Mutating a minibinder against an ASCH domain-containing protein

The target is an ASCH domain-containing protein from Phyllobacteriaceae, or possibly one domain of it: MLDLPVYTPQNWYWSVGEDARIWSSKARGYVESVPKGTPVTPIKSESDLTDVLAVHDVEGPVVRIPDRVSPAQAEIALYQHDNGILLGRVNALIEAYPYEPVRIWWRKATYISRGHPYLWALSIELGLADEMVDTLFLTAAKL

The starting design is a minibinder of 65 residues: SNEEEEEALISFMRWLLNRGGSDPRVLKVLEALYEEAKEEREVDEENERKMEEIIEEMRRKVEAQ

Modelled complex:
């Protein structure tokens, strides 16, 4: 095993996604090669890498937030967040809204857009910061 | 009908206004609802004025913060 100060999350090399591009934490960028014998840790996505690096206060790749997800992806992501509590809160809030188009949208939409005003209204009522909504969209897009 | 839909939207916008305190994100929601309604249909002139009054009231709440 290589010396720990050489291979920490902030100095680590990562093989990102299926195309296996190599991200260097030290260079804060993708590199074409690594030193011989260097451990390279596989990771499923740029968002997962950014999450891991954030634990160590290290900046990861710029993560593109999906513009939209399917309704099924959105509901599953909400269900997974905290053992179904968040999904329950969303369903209850939608039922309580004094505006039927919100309920029609939730039932009938073919996709859930990150920029939709009903989504903004729900996030405000639920106390969700933009970063949390972004995380939910990233989670949903992987489903 | 268009009249019923516009009345429901105005009521919803007022509901958001009354719950929104001084939160500038509420202003963004109100503006988006208004612009979306105008893109989807020709909104009655009186109802347009009512929506604008709600938005302006929210702007004042945000600015007074």
């Amino acid at each position: 095993m290589l010396d720990l100060p050489v291979y920490t999350p902030q100095n680590w090399y990562w093989s990102v996604g299926e195309d296996a591009r190599i991200w260097s934490s030290k260079a804060r960028g993708y590199v074409e090669s690594v030193p011989k014998g260097t451990p390279v840790t596989p990771i499923k996505s740029e968002s997962d890498l950014t999450d891991v690096l954030a634990v160590h206060d290290v900046e990861g790749p710029v993560v593109r937030i999906p513009d939209r997800v399917s309704p099924a992806q959105a509901e599953i992501a909400l269900y997974q967040h905290d053992n179904g509590i968040l999904l329950g809160r969303v369903n209850a809030l939608i039922e309580a809204y004094p505006y039927e188009p919100v309920r029609i949208w939730w039932r009938k939409a073919t996709y859930i857009s990150r920029g939709h005003p009903y989504l903004w209204a729900l996030s405000i009522e639920l106390g969700l910061a933009d970063e949390m909504v972004d995380t939910l969209f990233l989670t949903a897009a992987k489903l | 009908s268009n009249e019923e839909e516009e009345e429901a939207l105005i009521s919803f916008m007022r509901w958001l206004l009354n719950r929104g305190g001084s939160d500038p994100r509420v202003l963004k929601v109100l503006e988006a609802l208004y612009e979306e309604a105008k893109e989807e249909r020709e909104v009655d002139e009186e109802n347009e004025r009512k929506m604008e009054e709600i938005i302006e009231e929210m702007r004042r709440k945000v600015e007074a913060q």

The site on the target combines a loop carrying Tyr97, Pro98 and Tyr99 with a helical stretch that presents Pro117, Tyr118, Trp120, Ala121, Ile124 and Glu125. The binder's first helix lies along the loop and reaches Glu125, while its second helix covers the helical stretch. Every structure and every change in binding described here comes from computation, with nothing measured at the bench. Each trial makes one mutation in the working design, the best design so far.

Problem: What does K28I do, putting isoleucine in place of lysine in the binder's second helix?

Solution: It is predicted to weaken binding and is dropped. Ile28 rests against target Trp120 as lysine does, and binder Trp15 and Arg25 gain contacts with target Glu125 and Trp120, respectively. The contacts do not explain the decline.

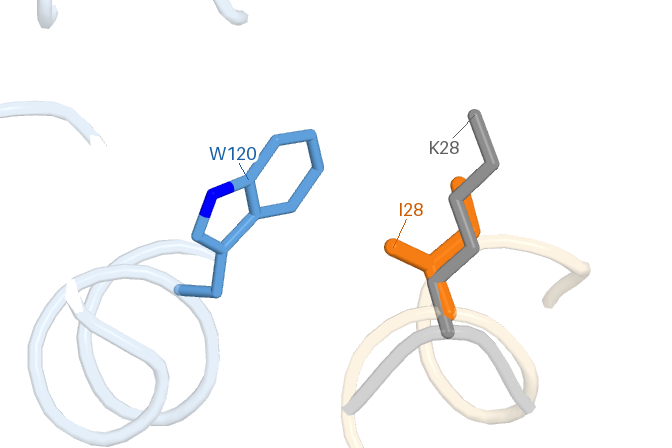
K28I beside target Trp120, with the old side chain in gray, the new one in orange and the target in blue. Only one of the repeated predictions is pictured each time, with dashes for its possible hydrogen bonds; the description keeps to bonds found in a majority of the models.

Problem: How does the design fare with A8L, which enlarges an alanine in the first helix to leucine?

Solution: It ranks lower, so Ala8 stays. Both side chains lie against target Tyr99, and the extra bulk finds no new partner.

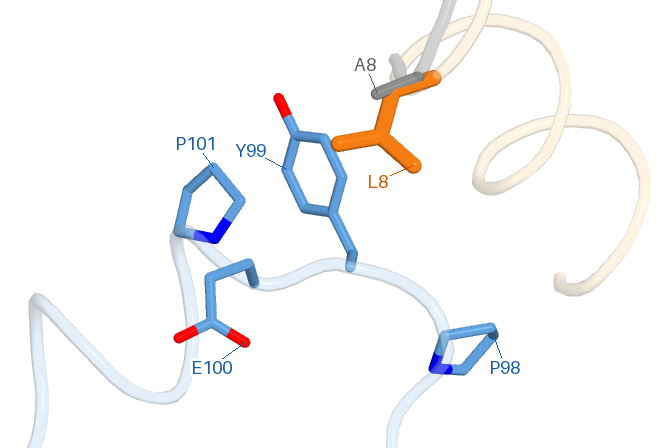
A8L with target Pro98, Tyr99, Glu100 and Pro101.

Problem: What happens with K28L, which places leucine in the second helix?

Solution: Predicted affinity is lower, and Lys28 remains. Where lysine meets target Trp120, leucine has no lasting contact with the target. Since isoleucine also falls short, lysine's long, flexible chain or its charged tip may suit this spot beside an aromatic ring better than a branched hydrocarbon.

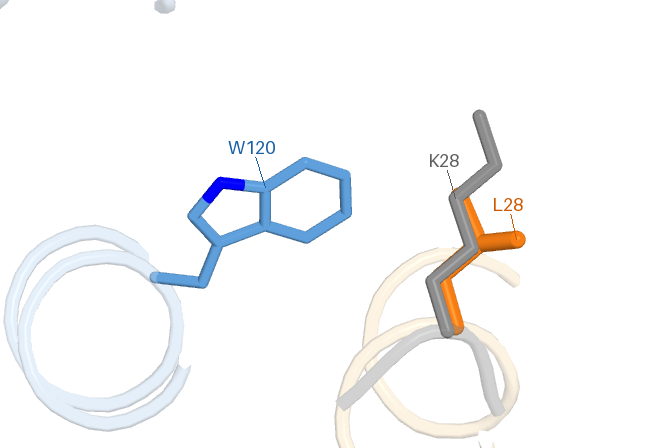
K28L with target Trp120.

Problem: L33M exchanges leucine for methionine in the second helix. What follows?

Solution: The design is far less likely to bind, by the model, and the mutation is discarded. Leu33 sits against target Pro117 and Tyr118, but the mutant cannot be placed reliably on the target, so there are no new contacts to interpret. Even a swap between hydrophobic residues of similar size can matter greatly in a prediction.

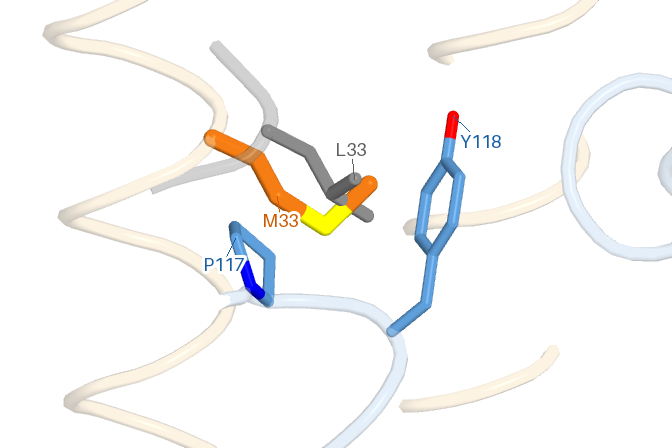
L33M with target Pro117 and Tyr118.

Problem: What is the effect of R25L, which trades a charged arginine in the second helix for leucine?

Solution: The mutant ranks far lower, so Arg25 is retained. Arginine lies against target Ile124, and leucine touches both Ile124 and Trp120. The added hydrophobic contact gives no account of the drop, which might reflect the loss of arginine's reach or polar end.

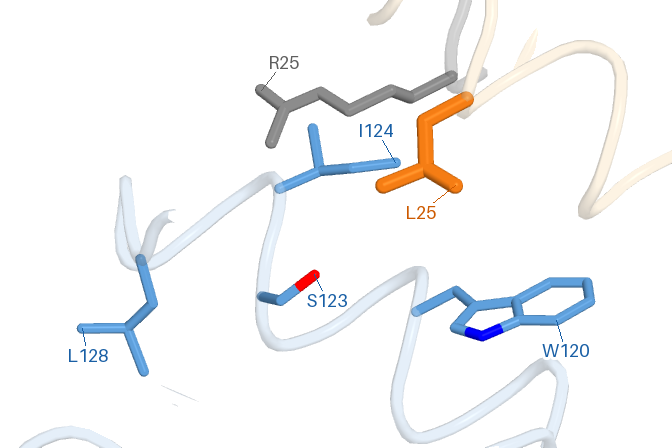
R25L with target Trp120, Ser123, Ile124 and Leu128.

Problem: Further along the second helix, E36M replaces glutamate with methionine. How does it compare?

Solution: It is predicted to bind better and becomes the working design. Glu36 only grazes target Pro117, whereas Met36 settles against both Pro117 and Tyr118. A long, nonpolar side chain probably suits these rings better than a carboxylate, which prefers to stay in water.

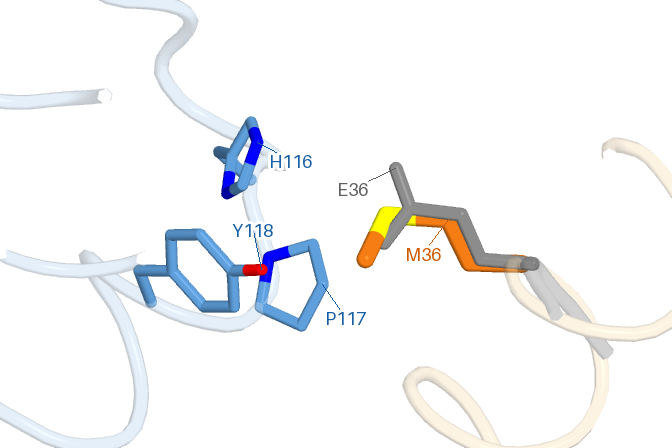
E36M with target His116, Pro117 and Tyr118.

Problem: What comes of E5P, a proline in place of glutamate early in the first helix?

Solution: Predicted affinity is about unchanged, and the working design keeps Glu5. Glutamate only brushes target Tyr99, and proline makes no consistent contact, so little is lost. Proline often disrupts helices but tends to be tolerated near their start.

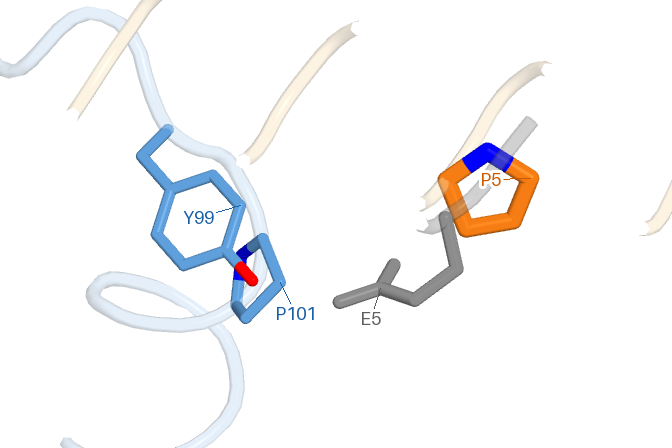
E5P with target Tyr99 and Pro101.

Problem: F12Y adds a hydroxyl to a phenylalanine in the first helix. What does that change?

Solution: It is predicted to strengthen binding, and Tyr12 joins Met36 in the working design. Before the mutation, Phe12 contacts target Tyr97, Pro98, Tyr99 and Val102. Tyr12 keeps Tyr97 and Tyr99 as partners and adds a hydrogen bond to Tyr97. Elsewhere, binder Ala8 eases away from target Tyr99, and binder Leu33 from target Pro117. The new bond plausibly outweighs the lost packing.

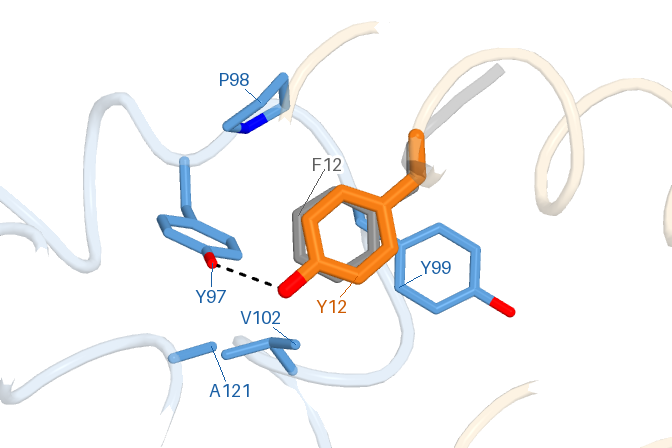
F12Y with target Tyr97, Pro98, Tyr99, Val102 and Ala121.

Problem: How does V29T fare, swapping a valine in the second helix for the similarly shaped but more polar threonine?

Solution: It ranks about level with the working design and is not adopted. Val29 touches target Trp120 and Ala121, while Thr29 keeps only Ala121, and binder Tyr12 picks up target Val102. The shared shape may be enough here.

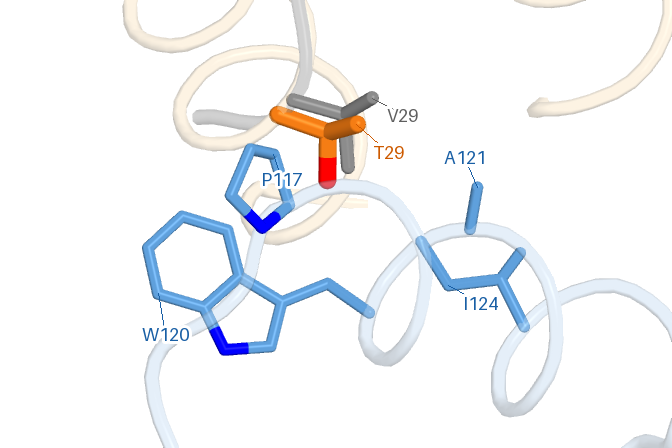
V29T with target Pro117, Trp120, Ala121 and Ile124.

Problem: What happens when Y12I turns the tyrosine in the first helix into isoleucine?

Solution: Predicted affinity is far lower, and Tyr12 stays. Ile12 touches target Tyr97, Pro98 and Tyr99, but the hydrogen bond to Tyr97 is gone. The change also spreads: binder Trp15 loses target Tyr97 and Pro98, and binder Arg19 loses its salt bridge to target Glu125. Binder Leu16 and Met36 gain contacts with target Ile124 and His116, respectively, and binder Arg25 forms a hydrogen bond to target Ser123, but these do not compensate. A ring at position 12 appears to help seat the first helix.

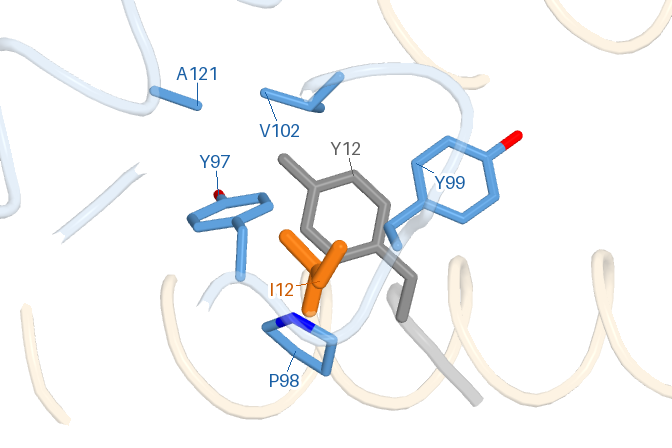
Y12I with target Tyr97, Pro98, Tyr99, Val102 and Ala121.

Problem: And what about Y12H, with histidine at the same position?

Solution: The design is about as likely to bind, by the model, so Tyr12 is kept. Like tyrosine, histidine lies against target Tyr97 and Tyr99 and hydrogen-bonds to Tyr97. Binder Ala8 regains target Tyr99, while binder Lys28 loses target Trp120. Together, the variants at position 12 suggest a preference for an aromatic ring with a hydrogen-bonding group: tyrosine and histidine have both, phenylalanine has only the ring, and isoleucine has neither.

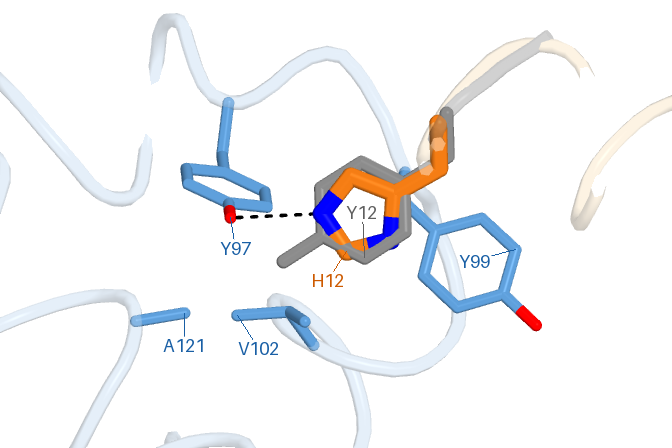
Y12H with target Tyr97, Tyr99, Val102 and Ala121.

Problem: M36V puts valine in place of methionine in the second helix. What is the result?

Solution: The mutant is predicted to bind worse and is set aside. Met36 reaches target Pro117 and Tyr118, while the shorter valine stays in touch with neither. Taken with the result for glutamate, this implies that the position benefits from both length and nonpolar character.

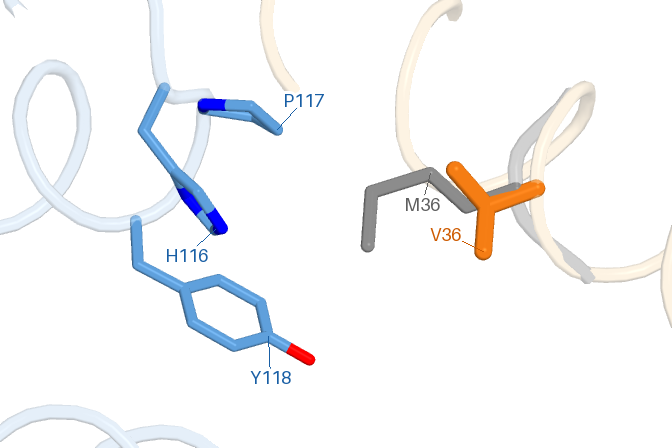
M36V with target His116, Pro117 and Tyr118.

Problem: How does A8L in the first helix behave now that the working design carries Tyr12 and Met36?

Solution: This time it ranks about the same, and Ala8 remains. Alanine and leucine both merely skim target Tyr99. The same mutation ranks lower in the starting design, so its effect seems to depend on the surrounding sequence, though it helps in neither setting.

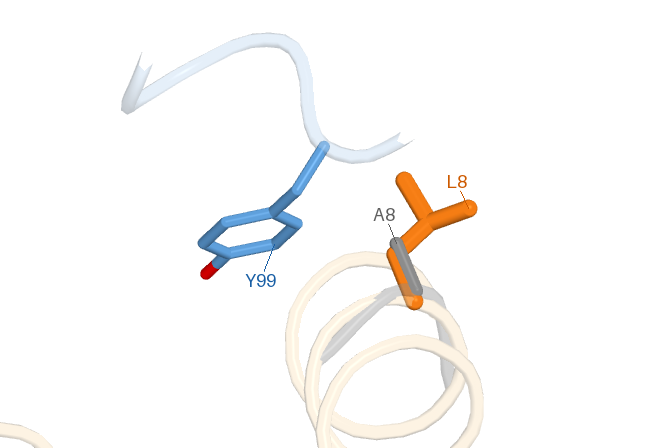
A8L with target Tyr99.

Problem: What does L33F do, replacing a leucine in the second helix with phenylalanine?

Solution: It leaves predicted binding much as it is and is not carried forward. Leu33 contacts target Tyr118, and Phe33 adds target Tyr99, while binder Tyr12 gains target Pro98. There seems to be room for a ring, but the extra contacts bring no clear benefit. Nor do they explain why methionine, tried in the starting design, fares so much worse.

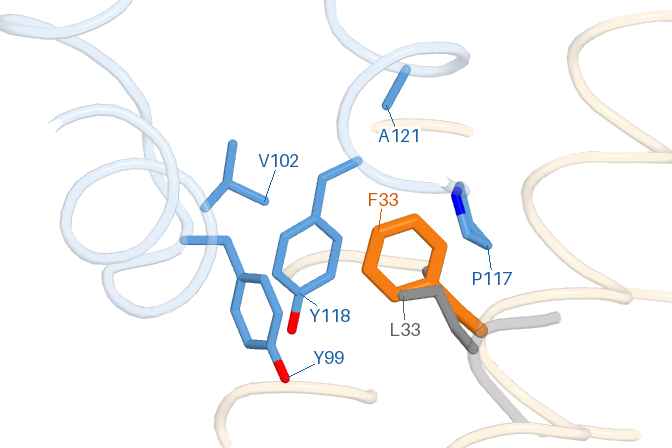
L33F with target Tyr99, Val102, Pro117, Tyr118 and Ala121.

Problem: R19L changes an arginine in the first helix to leucine. How does the design respond?

Solution: It is predicted to bind far worse, so Arg19 stays. Arginine forms a salt bridge with target Glu125, which the uncharged leucine hardly reaches, and binder Trp15 loses its contact with that glutamate too. Losing the charge pair is the likely cause.

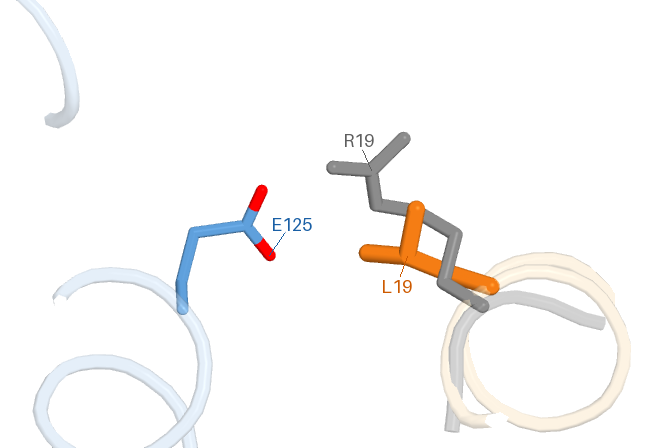
R19L with target Glu125.

Problem: What follows from W15I, which substitutes isoleucine for tryptophan in the first helix?

Solution: Predicted affinity holds about steady, and the working design retains Trp15. Tryptophan spans target Tyr97, Pro98 and Glu125, whereas isoleucine meets only Pro98. The large ring's wider coverage apparently adds little.

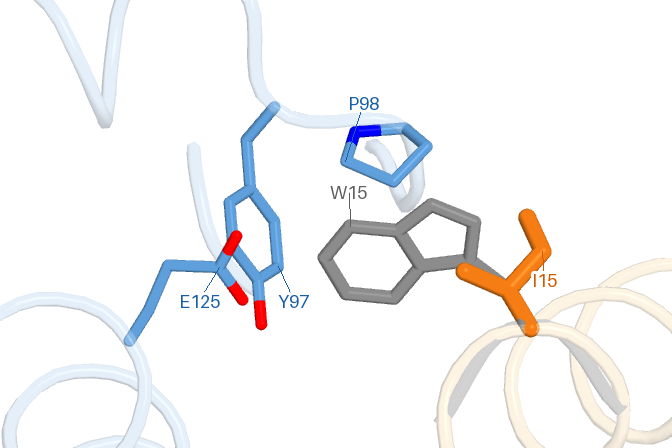
W15I with target Tyr97, Pro98 and Glu125.

The best design overall carries E36M and F12Y. It ranks far higher than the starting design, and its interface is predicted with confidence.

Its sequence is: SNEEEEEALISYMRWLLNRGGSDPRVLKVLEALYEMAKEEREVDEENERKMEEIIEEMRRKVEAQ

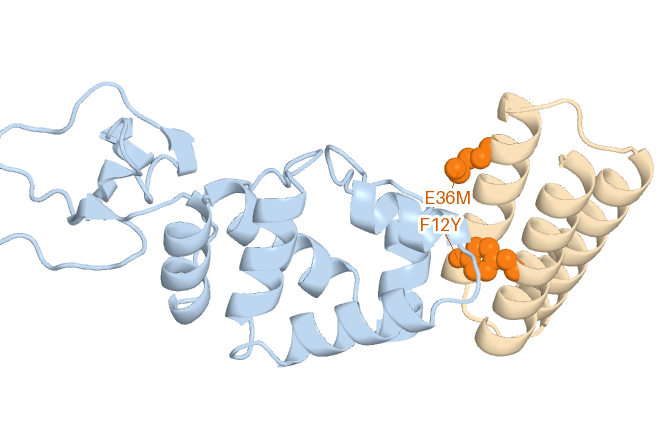
The whole final complex, with the target in pale blue, the binder in pale orange and the changed side chains, Tyr12 and Met36, as orange spheres.

Along the binder's first helix, the predictions favor an aromatic hydrogen-bonding residue at position 12, either tyrosine or histidine, which lies against target Tyr97 and Tyr99 and bonds to Tyr97. They also favor arginine at position 19 to pair with target Glu125. Along the second helix, they favor a long, nonpolar methionine at position 36 against target Pro117 and Tyr118, with leucine or phenylalanine at position 33 beside Tyr118. Binder Lys28 is best left by target Trp120, and binder Arg25 by target Ile124, where in the final model it also hydrogen-bonds to the backbone of target Leu128.

Binder positions 5, 15 and 29 each tolerate the one substitution tried, and leucine at position 8 offers no gain. The predictions argue against isoleucine at position 12, methionine at 33 and valine at 36, and against trading Arg19, Arg25 or Lys28 for a branched hydrophobic residue, however nonpolar much of this site looks.